# An antibody Fv against the growth inhibitor PemK

A glutamate in a surface loop of PemK, a growth inhibitor from Sphingomonas, is the most distinctive residue of this site. In the starting design, an antibody Fv, it lies against the heavy chain's third binding loop, CDR-H3.

Target sequence: MTDFRPGALARVPFPYVDKNRLSHRPAVVVAVVPDGPEGPLLWVLMVTSAENPRWPGDIDVIDNHAAVGLPAPSLIRTAKIATVAARDAEWRGDIGPDLWAAVCERLGRHAQAWQSA

Starting design: VH: EVQLQESGPSLVKPSQTLSLTCSVTGDAKIIKYLSWIRKFPGNKLEYMGYIGKGGSTYYHPSLKSRISITRDTSKNQHYLQLSSVTTEDTATYYCANLRLSYWGEGTLVTVSA VL: DIVLTQSPATLSVTPGDSVSLSCRASQSIMDDLHWYQQKSHESPRLLIKYDFQLESGIPSRFSGSGSGTDFTLSINSVETEDFGMYFCQQSYTPPFTFGGGTKLEIK

Folding the sequences together gives this model.
């Protein structure tokens, strides 16, 4: 079993609209929750094609997509978080310190209300 | 709605450079990345490469020494150049978006002496 | 490079038949397998993306299944407009590659 860490790039299962089938999509691990009932859980940000319209908070992965384990130009969609079981994820790479710093900055903005308490 | 159309010479001599243009009309902002694909006689398809945001390119490793994909964003035109062609480069050439959901009509290029 | 092997090379059927076309990958590509139709003198048309996801505007008689290395395109009750070439394509790892095609022809 691969030990994931924050900043890892993975392929993770994602329910498709009809819910009878799963799609495997790229995602960035942002947290590992080790005490899930069926093993570790991952909190992940979904990754999408750079052809899609941008959302606020998207991070471009254009020139370095291959180095981080993405087969094509992509967007890290920091507004689209999900939880998946670590056992269902496939490791593909690591986004590296520059992209990780950008992710952390965007996540801090998304979570400001929690920190002001 | 977006339309893609390939244009260029239909006949190229061996050792010359094959040059094609892809013109994008309609809602051109949909085409953020432009790919080139070719179909050989015998129905073999080959993904050749793309150009996209910031001028970034990807080229198929077997073509890397001979291929150039460029663009003129002011004209919504994209260009394919393939140097040192042989008869084995005879194919129908298509332009498409990155995910290959929009395709041009294709243009047959024959390489013959 | 990931090799995609399509079978059969040619499939002869009568309109109304249901058919299945096979695409096998030389290594696991998860669900990053896409299906295209190309009729004579036309450009390829995306039918199915990511194994099973029907592209907008494609009739529901088309469906995709499989995972990993073995993928199937199914056409339930073939119509006369369905005859032509069918190609699979992977986007799991560059270089992106296509299968050799299956010709669906009238019997």
């Amino acid at each position: 079993m691969t030990d994931f860490r924050p900043g890892a790039l993975a392929r993770v299962p994602f329910p498709y609209v009809d819910k009878n089938r799963l799609s495997h999509r790229p995602a960035v691990v942002v947290a590992v929750v080790p005490d899930g009932p069926e093993g570790p859980l991952l909190w992940v940000l979904m990754v999408t094609s750079a052809e899609n319209p941008r959302w606020p908070g998207d991070i471009d992965v254009i020139d370095n997509h291959a180095a981080v384990g993405l087969p094509a130009p992509s967007l890290i969609r920091t507004a689209k978080i999900a939880t998946v079981a670590a056992r269902d994820a496939e490791w593909r790479g690591d986004i590296g310190p520059d992209l990780w710093a950008a992710v952390c900055e965007r996540l801090g903005r998304h979570a400001q209300a929690w920190q002001s308490a | 709605e977006v339309q893609l159309q390939e244009s260029g010479p239909s006949l190229v001599k061996p050792s010359q450079t094959l040059s094609l243009t892809c013109s994008v009309t309609g809602d051109a902002k949909i085409i953020k990345y432009l790919s080139w694909i070719r179909k050989f006689p015998g129905n073999k398809l080959e993904y050749m490469g793309y150009i996209g945001k910031g001028g970034s390119t990807y080229y198929h490793p077997s073509l890397k020494s001979r291929i150039s994909i460029t663009r003129d964003t002011s004209k919504n035109q994209h260009y394919l150049q393939l140097s040192s062609v042989t008869t084995e480069d005879t194919a129908t050439y298509y332009c498409a978006n990155l995910r290959l959901s929009y395709w041009g009509e294709g243009t047959l290029v024959t390489v013959s002496a | 490079d990931i090799v995609l092997t399509q079978s059969p090379a040619t499939l002869s059927v009568t309109p109304g038949d249901s058919v299945s076309l096979s695409c096998r990958a030389s290594q696991s590509i998860m669900d990053d397998l896409h299906w295209y139709q190309q009729k004579s003198h036309e450009s390829p048309r995306l039918l199915i993306k990511y194994d099973f996801q029907l592209e907008s505007g494609i009739p529901s008689r088309f469906s995709g299944s499989g995972s990993g290395t073995d993928f199937t395109l199914s056409i339930n009750s073939v119509e006369t407009e369905d005859f032509g070439m069918y190609f699979c394509q992977q986007s799991y790892t560059p270089p992106f590659t296509f299968g050799g095609g299956t010709k669906l022809e009238i019997k």

Binder residues carry H: for the heavy chain or L: for the light chain, and are numbered sequentially along each chain. Unprefixed residues belong to the target, so the glutamate is E51, and H65 is a target histidine. Every structure here is computed, and each effect reflects a model's assessment of the interface rather than a measurement.

The heavy chain faces the stretch from S49 to R54, along with H65 and P73. The light chain faces R11, Y16, R21 to H24, P71, E90 and R92. Each trial modifies the current lead, the best design so far, and is compared with it.

## The E51 loop and the nearby prolines

Trial 1. What happens with H:K32→F + L:Q53→L, in CDR-H1 and CDR-L2?

Prediction: The pair is computed to be strongly unfavorable. In the starting design, H:K32 lies against E51 and hydrogen-bonds to the N52 backbone, while L:Q53 touches Y16 and hydrogen-bonds to S23. Neither new side chain can form such bonds, which may explain the result. The variant cannot be placed reliably on the target, and neither substitution can be blamed alone.

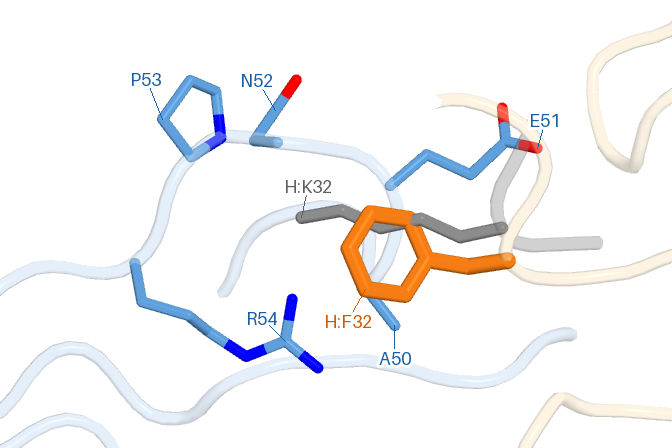
H:K32→F near E51 and N52, with the old side chain in gray, the new one in orange and target residues in blue. In every panel, a dashed line is a polar contact in that particular model; the text counts only contacts that most of the models share.

Trial 2. How does H:L98→W, in CDR-H3, affect the design?

Prediction: It is predicted to diminish binding sharply. H:L98 fits against E51 and P73, and its backbone hydrogen-bonds to E51. No dependable complex emerges with tryptophan, whose double ring is probably too bulky for this space.

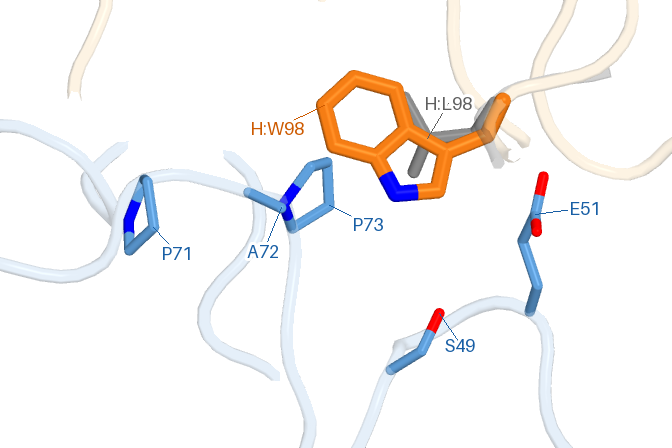
H:L98→W beside E51, A72 and P73.

Trial 3. What does L:F96→W do in CDR-L3?

Prediction: The substitution is predicted to be harmful. L:F96 rests on P71, a common pairing of an aromatic ring with proline. Tryptophan contacts A72 instead, which suggests that the larger ring gives up a better fit.

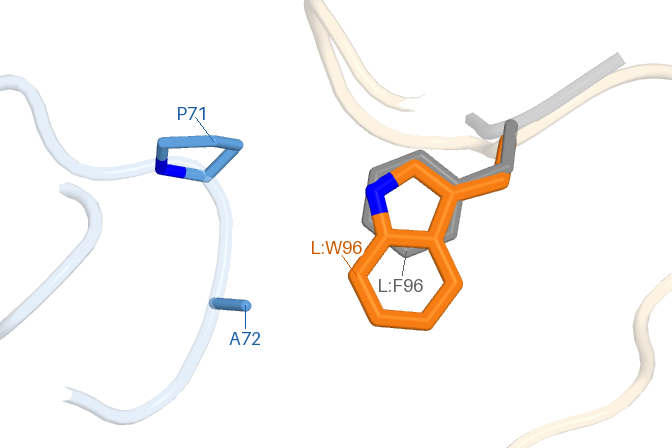
L:F96→W with P71 and A72.

Trial 4. How does H:Y33→I + L:D31→S, in CDR-H1 and CDR-L1, fare?

Prediction: Together they are predicted to be very harmful. H:Y33 covers A50 and P73, whereas isoleucine meets E51 and P73. L:D31 forms a salt bridge with R11 and hydrogen-bonds to S23 and the H24 backbone, but serine only grazes S23 and H24.

Elsewhere, H:S56 gains a hydrogen bond to D63, but H:K53 loses its salt bridge with D60, H:R99 its contact with S49, and L:Y92 its backbone bond to R92. Losing either the ring or the charge could account for the outcome.

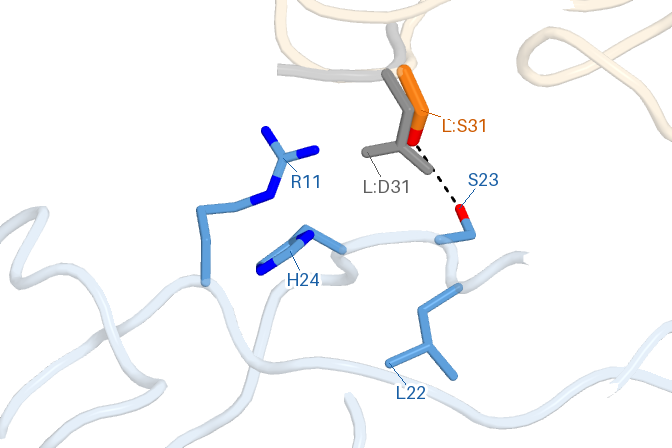
L:D31→S with R11, S23 and H24.

Trial 5. What follows from H:N97→I, in CDR-H3?

Prediction: This change is computed to be highly unfavorable. H:N97 touches E51 and hydrogen-bonds to it. Isoleucine is similar in size but has no polar group to offer a carboxylate, a likely reason why the model finds no convincing arrangement of the complex.

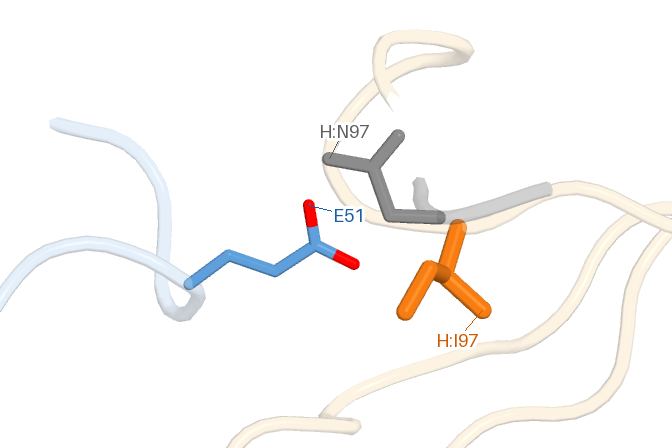
H:N97→I next to E51.

## The arginine-rich surface and the heavy-chain loops

Trial 6. What is the effect of H:S56→T + L:F52→L, in CDR-H2 and CDR-L2?

Prediction: The combination is predicted to diminish binding greatly. H:S56 only skims I62 and D63, and threonine settles against I62. L:F52 spans Y16, R21 and L22, but leucine reaches only R21. The H:R99 contact with S49 also disappears, as do the hydrogen bonds from L:D31 to S23 and from the L:Y92 backbone to R92. Reduced coverage at L:52 is a plausible cause, though this trial does not isolate it.

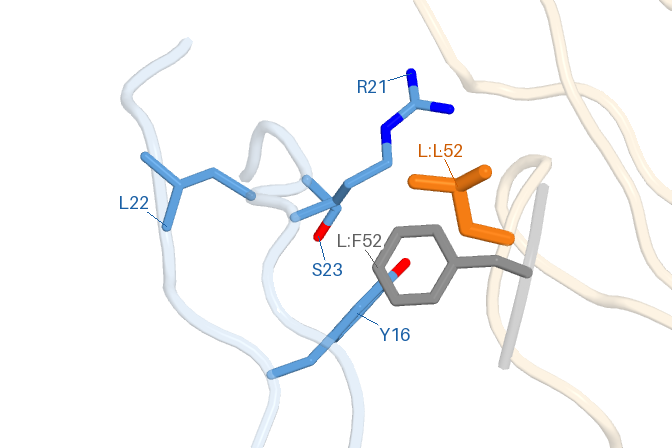
L:F52→L among Y16, R21, L22 and S23.

Trial 7. How does the design respond to L:M30→Q, in CDR-L1?

Prediction: Glutamine is computed to be unfavorable. Like methionine, it lies along R11 and H24, and it adds hydrogen bonds to R11 and E90. L:Y92 gains contact with R11, while H:R99 loses its packing against E51. These contacts do not readily explain the decline, but they show that added hydrogen bonds need not improve a design.

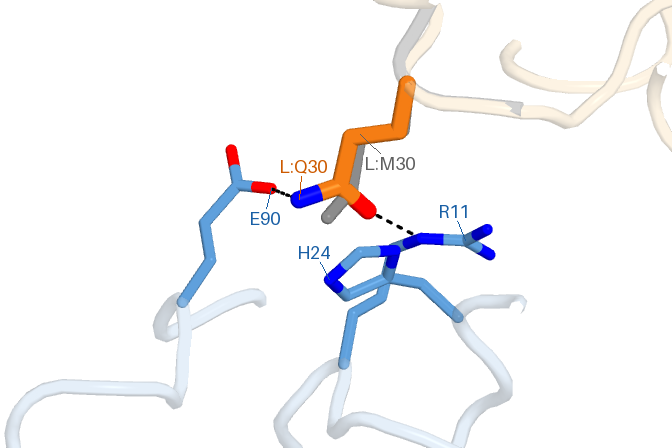
L:M30→Q with R11, H24 and E90.

Trial 8. What comes of H:L98→R, in CDR-H3?

Prediction: Arginine is predicted to be severely harmful. A positive charge might seem to suit E51, yet the variant has no trustworthy modelled position on the target. Together with the tryptophan result, this suggests that the space between E51 and P73 calls for a compact, nonpolar side chain.

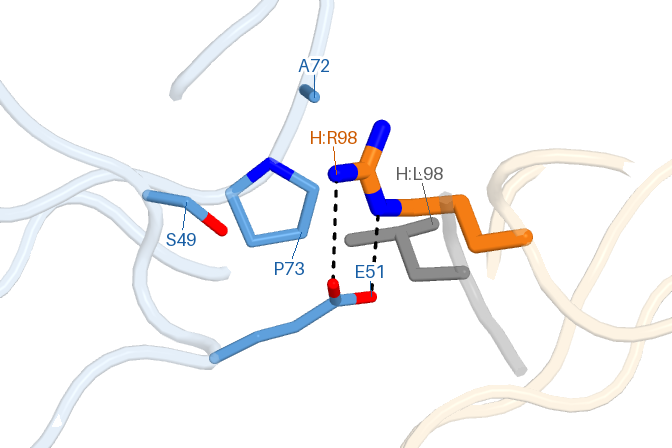
H:L98→R beside S49, E51 and P73.

Trial 9. What happens with H:R99→S + L:Y92→W, in CDR-H3 and CDR-L3?

Prediction: The pair is predicted to boost binding, and both substitutions enter the current lead. H:R99 lies against S49 and E51, forms a salt bridge with E51 and hydrogen-bonds to N52. Serine gives these up, but keeps the backbone bond to E51 and adds one from its hydroxyl.

L:Y92 touches R92 and hydrogen-bonds to it and to E90. Tryptophan retains only the backbone bond to R92, but extends over both R11 and R92. Nearby, L:D31 loses hold of S23. A broad ring may suit the arginines, and a short donor may suit E51, but their contributions cannot be separated.

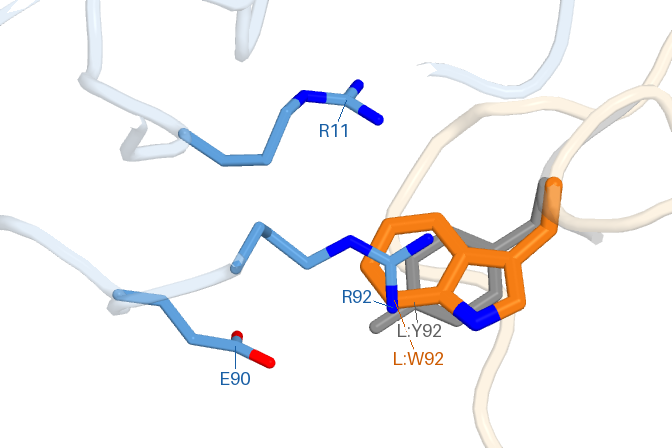
L:Y92→W with R11, E90 and R92.

## CDR-H1, CDR-H2 and the light-chain contacts

Trial 10. What does H:K53→Y do in CDR-H2?

Prediction: It is predicted to be harmless, with no clear gain, so lysine stays. In the starting design, H:K53 pairs with D60 and sits near the like charge of R54, but in the current lead it has no persistent target contact. Tyrosine has none either, which probably explains why the exchange matters little.

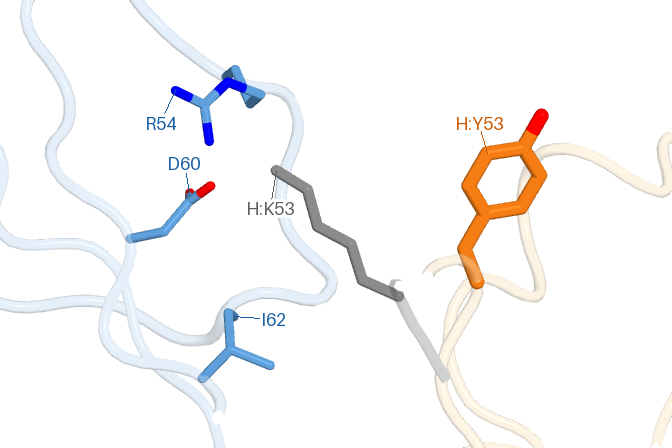
H:K53→Y with R54, D60 and I62.

Trial 11. How does H:Y33→F, in CDR-H1, fare?

Prediction: Phenylalanine is predicted to be helpful and joins the current lead. Both rings rest on A50 and P73, so the contacts alone do not explain the gain. The tyrosine hydroxyl has no hydrogen-bond partner on the target, and removing it may better suit this nonpolar patch.

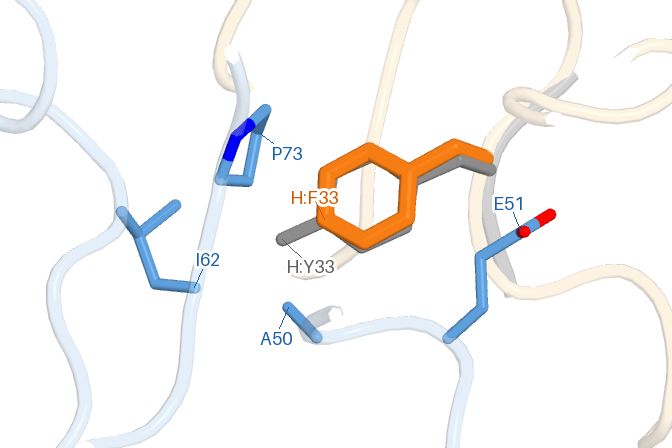
H:Y33→F with A50, E51, I62 and P73.

Trial 12. What is the effect of H:S56→T + L:Q53→V, in CDR-H2 and CDR-L2?

Prediction: These substitutions are computed to be unfavorable together. Where serine hardly reaches the target, threonine contacts I62 and hydrogen-bonds to D63. Valine gives up the L:Q53 hydrogen bond to S23 and leans on Y16 instead. The lost bond may outweigh the additions, but H:S56→T is never tested alone and could share the blame.

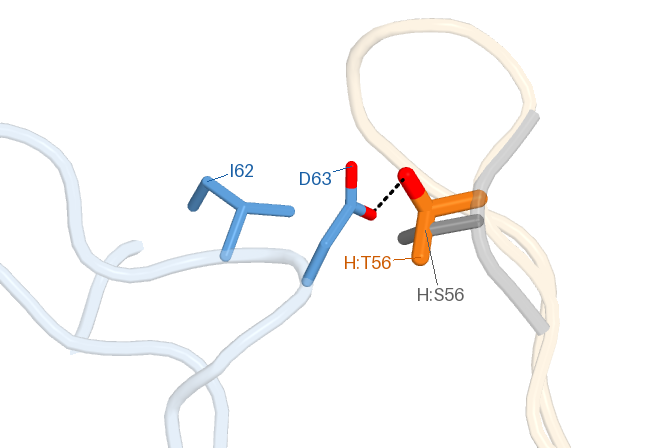
H:S56→T beside I62 and D63.

Trial 13. What follows from L:S91→T, in CDR-L3?

Prediction: The change is computed to be neutral and is not carried forward. Serine and threonine both merely brush P71, so the added methyl group seems to have little to engage.

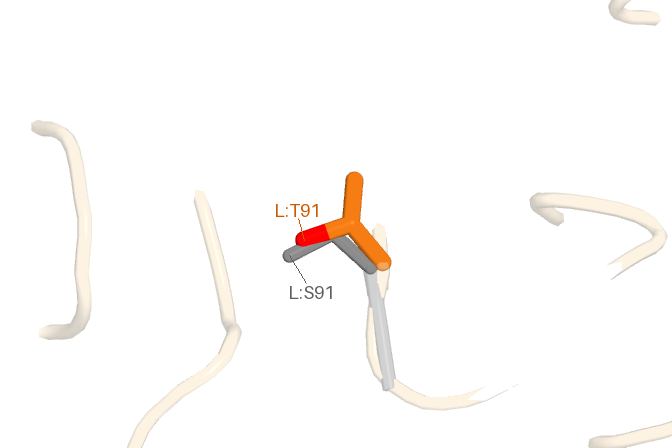
L:S91→T, with no target residue close enough to be drawn.

Trial 14. How does the design respond to H:F33→S, in CDR-H1?

Prediction: Serine is predicted to diminish binding drastically, and the model cannot settle on a credible complex. A small polar side chain would leave A50 and P73 uncovered, which suggests that the ring is an important support.

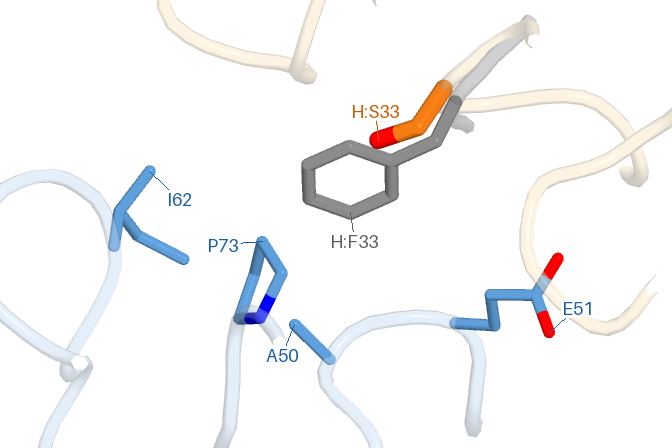
H:F33→S, with the variant laid onto the earlier design's pose, near A50, E51 and P73.

Trial 15. What comes of H:F33→Y + L:M30→D, in CDR-H1 and CDR-L1?

Prediction: This pair is predicted to be harmful. Tyrosine keeps the contacts with A50 and P73, but reverses the gain of trial 11. L:M30 lies against R11, H24 and E90 in the current lead. Aspartate keeps H24 and forms a salt bridge with R11, but brings its negative charge close to E90. Repulsion may offset that bridge, although the returning tyrosine could explain the decline by itself.

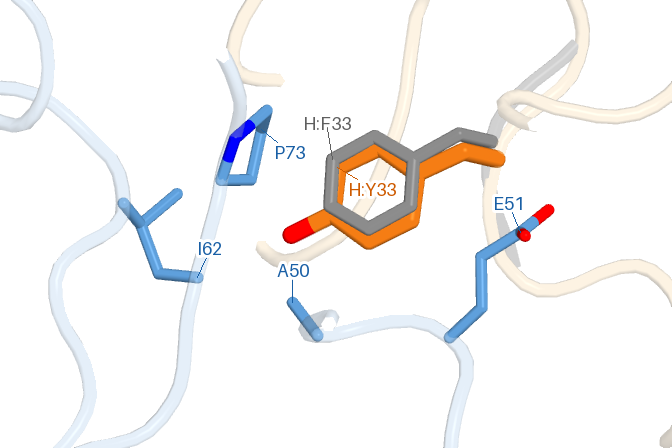
H:F33→Y with A50, E51, I62 and P73.

## Around P73 and E51

Trial 16. What happens with H:F33→L + H:Y50→V, in CDR-H1 and CDR-H2?

Prediction: The combination is computed to be strongly unfavorable, and the binder's placement becomes uncertain. Both original rings contact P73, while H:F33 also covers A50 and H:Y50 hydrogen-bonds to H65. Smaller aliphatic side chains would reduce that cover and remove the hydrogen bond, though the share of each is unknown.

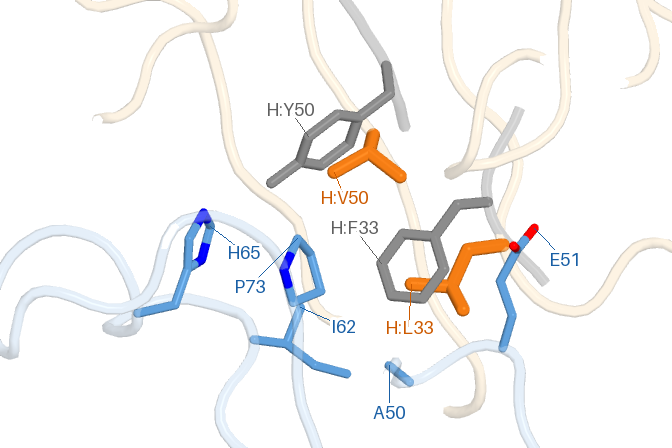
H:F33→L + H:Y50→V with A50, H65 and P73.

Trial 17. What does H:N97→Y do in CDR-H3?

Prediction: Tyrosine is predicted to be very harmful, and no reliable complex is obtained. Its hydroxyl could in principle replace the asparagine's hydrogen bond to E51, but it sits at the end of a long, rigid side chain. With the isoleucine result, this points to a need for both small size and polarity.

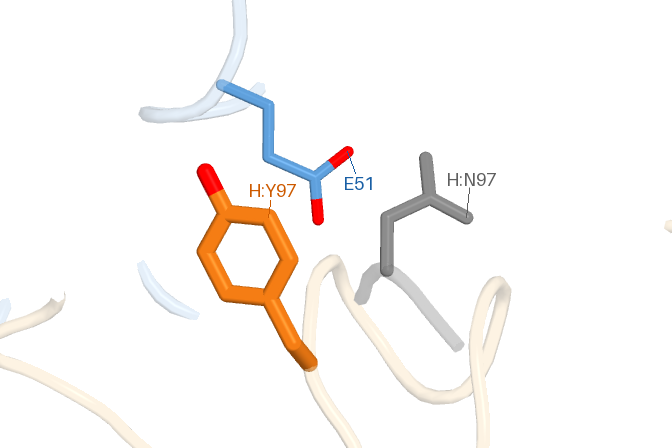
H:N97→Y next to E51.

## What the target wants from a binder

The best design overall is the one from trial 11, which carries H:Y33→F + H:R99→S + L:Y92→W. It is predicted to bind better than the starting design, and its interface is modelled with confidence.

Final design: VH: EVQLQESGPSLVKPSQTLSLTCSVTGDAKIIKFLSWIRKFPGNKLEYMGYIGKGGSTYYHPSLKSRISITRDTSKNQHYLQLSSVTTEDTATYYCANLSLSYWGEGTLVTVSA VL: DIVLTQSPATLSVTPGDSVSLSCRASQSIMDDLHWYQQKSHESPRLLIKYDFQLESGIPSRFSGSGSGTDFTLSINSVETEDFGMYFCQQSWTPPFTFGGGTKLEIK

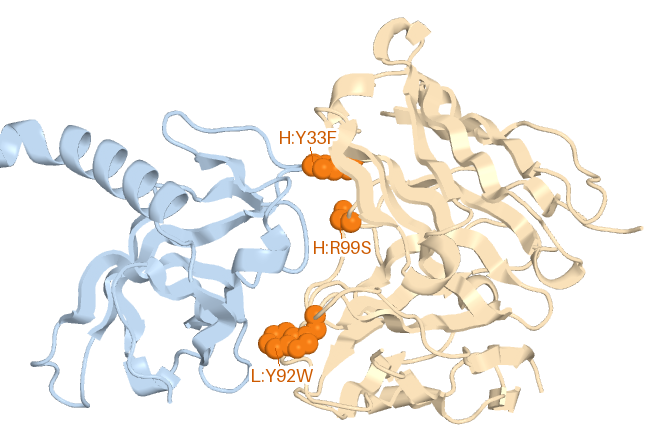
The whole final complex, with the target in pale blue, the binder in pale orange and the side chains that differ from the start as orange spheres.

Around E51, the predictions favor compact side chains in CDR-H3: asparagine at H:97 as a hydrogen-bond donor and leucine at H:98 for a close nonpolar fit. Serine serves at H:99, so a salt bridge there appears dispensable, at least alongside L:W92. H:K32 flanks E51 and bonds to the N52 backbone.

Against the prolines, they favor aromatic rings. Phenylalanine is preferred at H:33, over A50 and P73, and at L:96, on P71. H:Y50 also covers P73 and bonds to H65, though it is only changed in a pair.

On the arginine-rich side, the favored design places L:D31 and L:D32 in salt bridges with R11, and L:W92 across R11 and R92. L:M30 lies along R11, H24 and E90, L:F52 covers R21 to S23, and L:Q53 bonds to S23. Of these positions, only L:30 is tested alone, and methionine does better than glutamine. H:53 and L:91 tolerate the substitutions tried but gain nothing from them.

The predictions argue against bulky or nonpolar replacements at H:97, large or charged ones at H:98, losing the ring at H:33 and enlarging it at L:96. They also discourage adding a hydrogen bond or salt bridge at the expense of a side chain that already fits.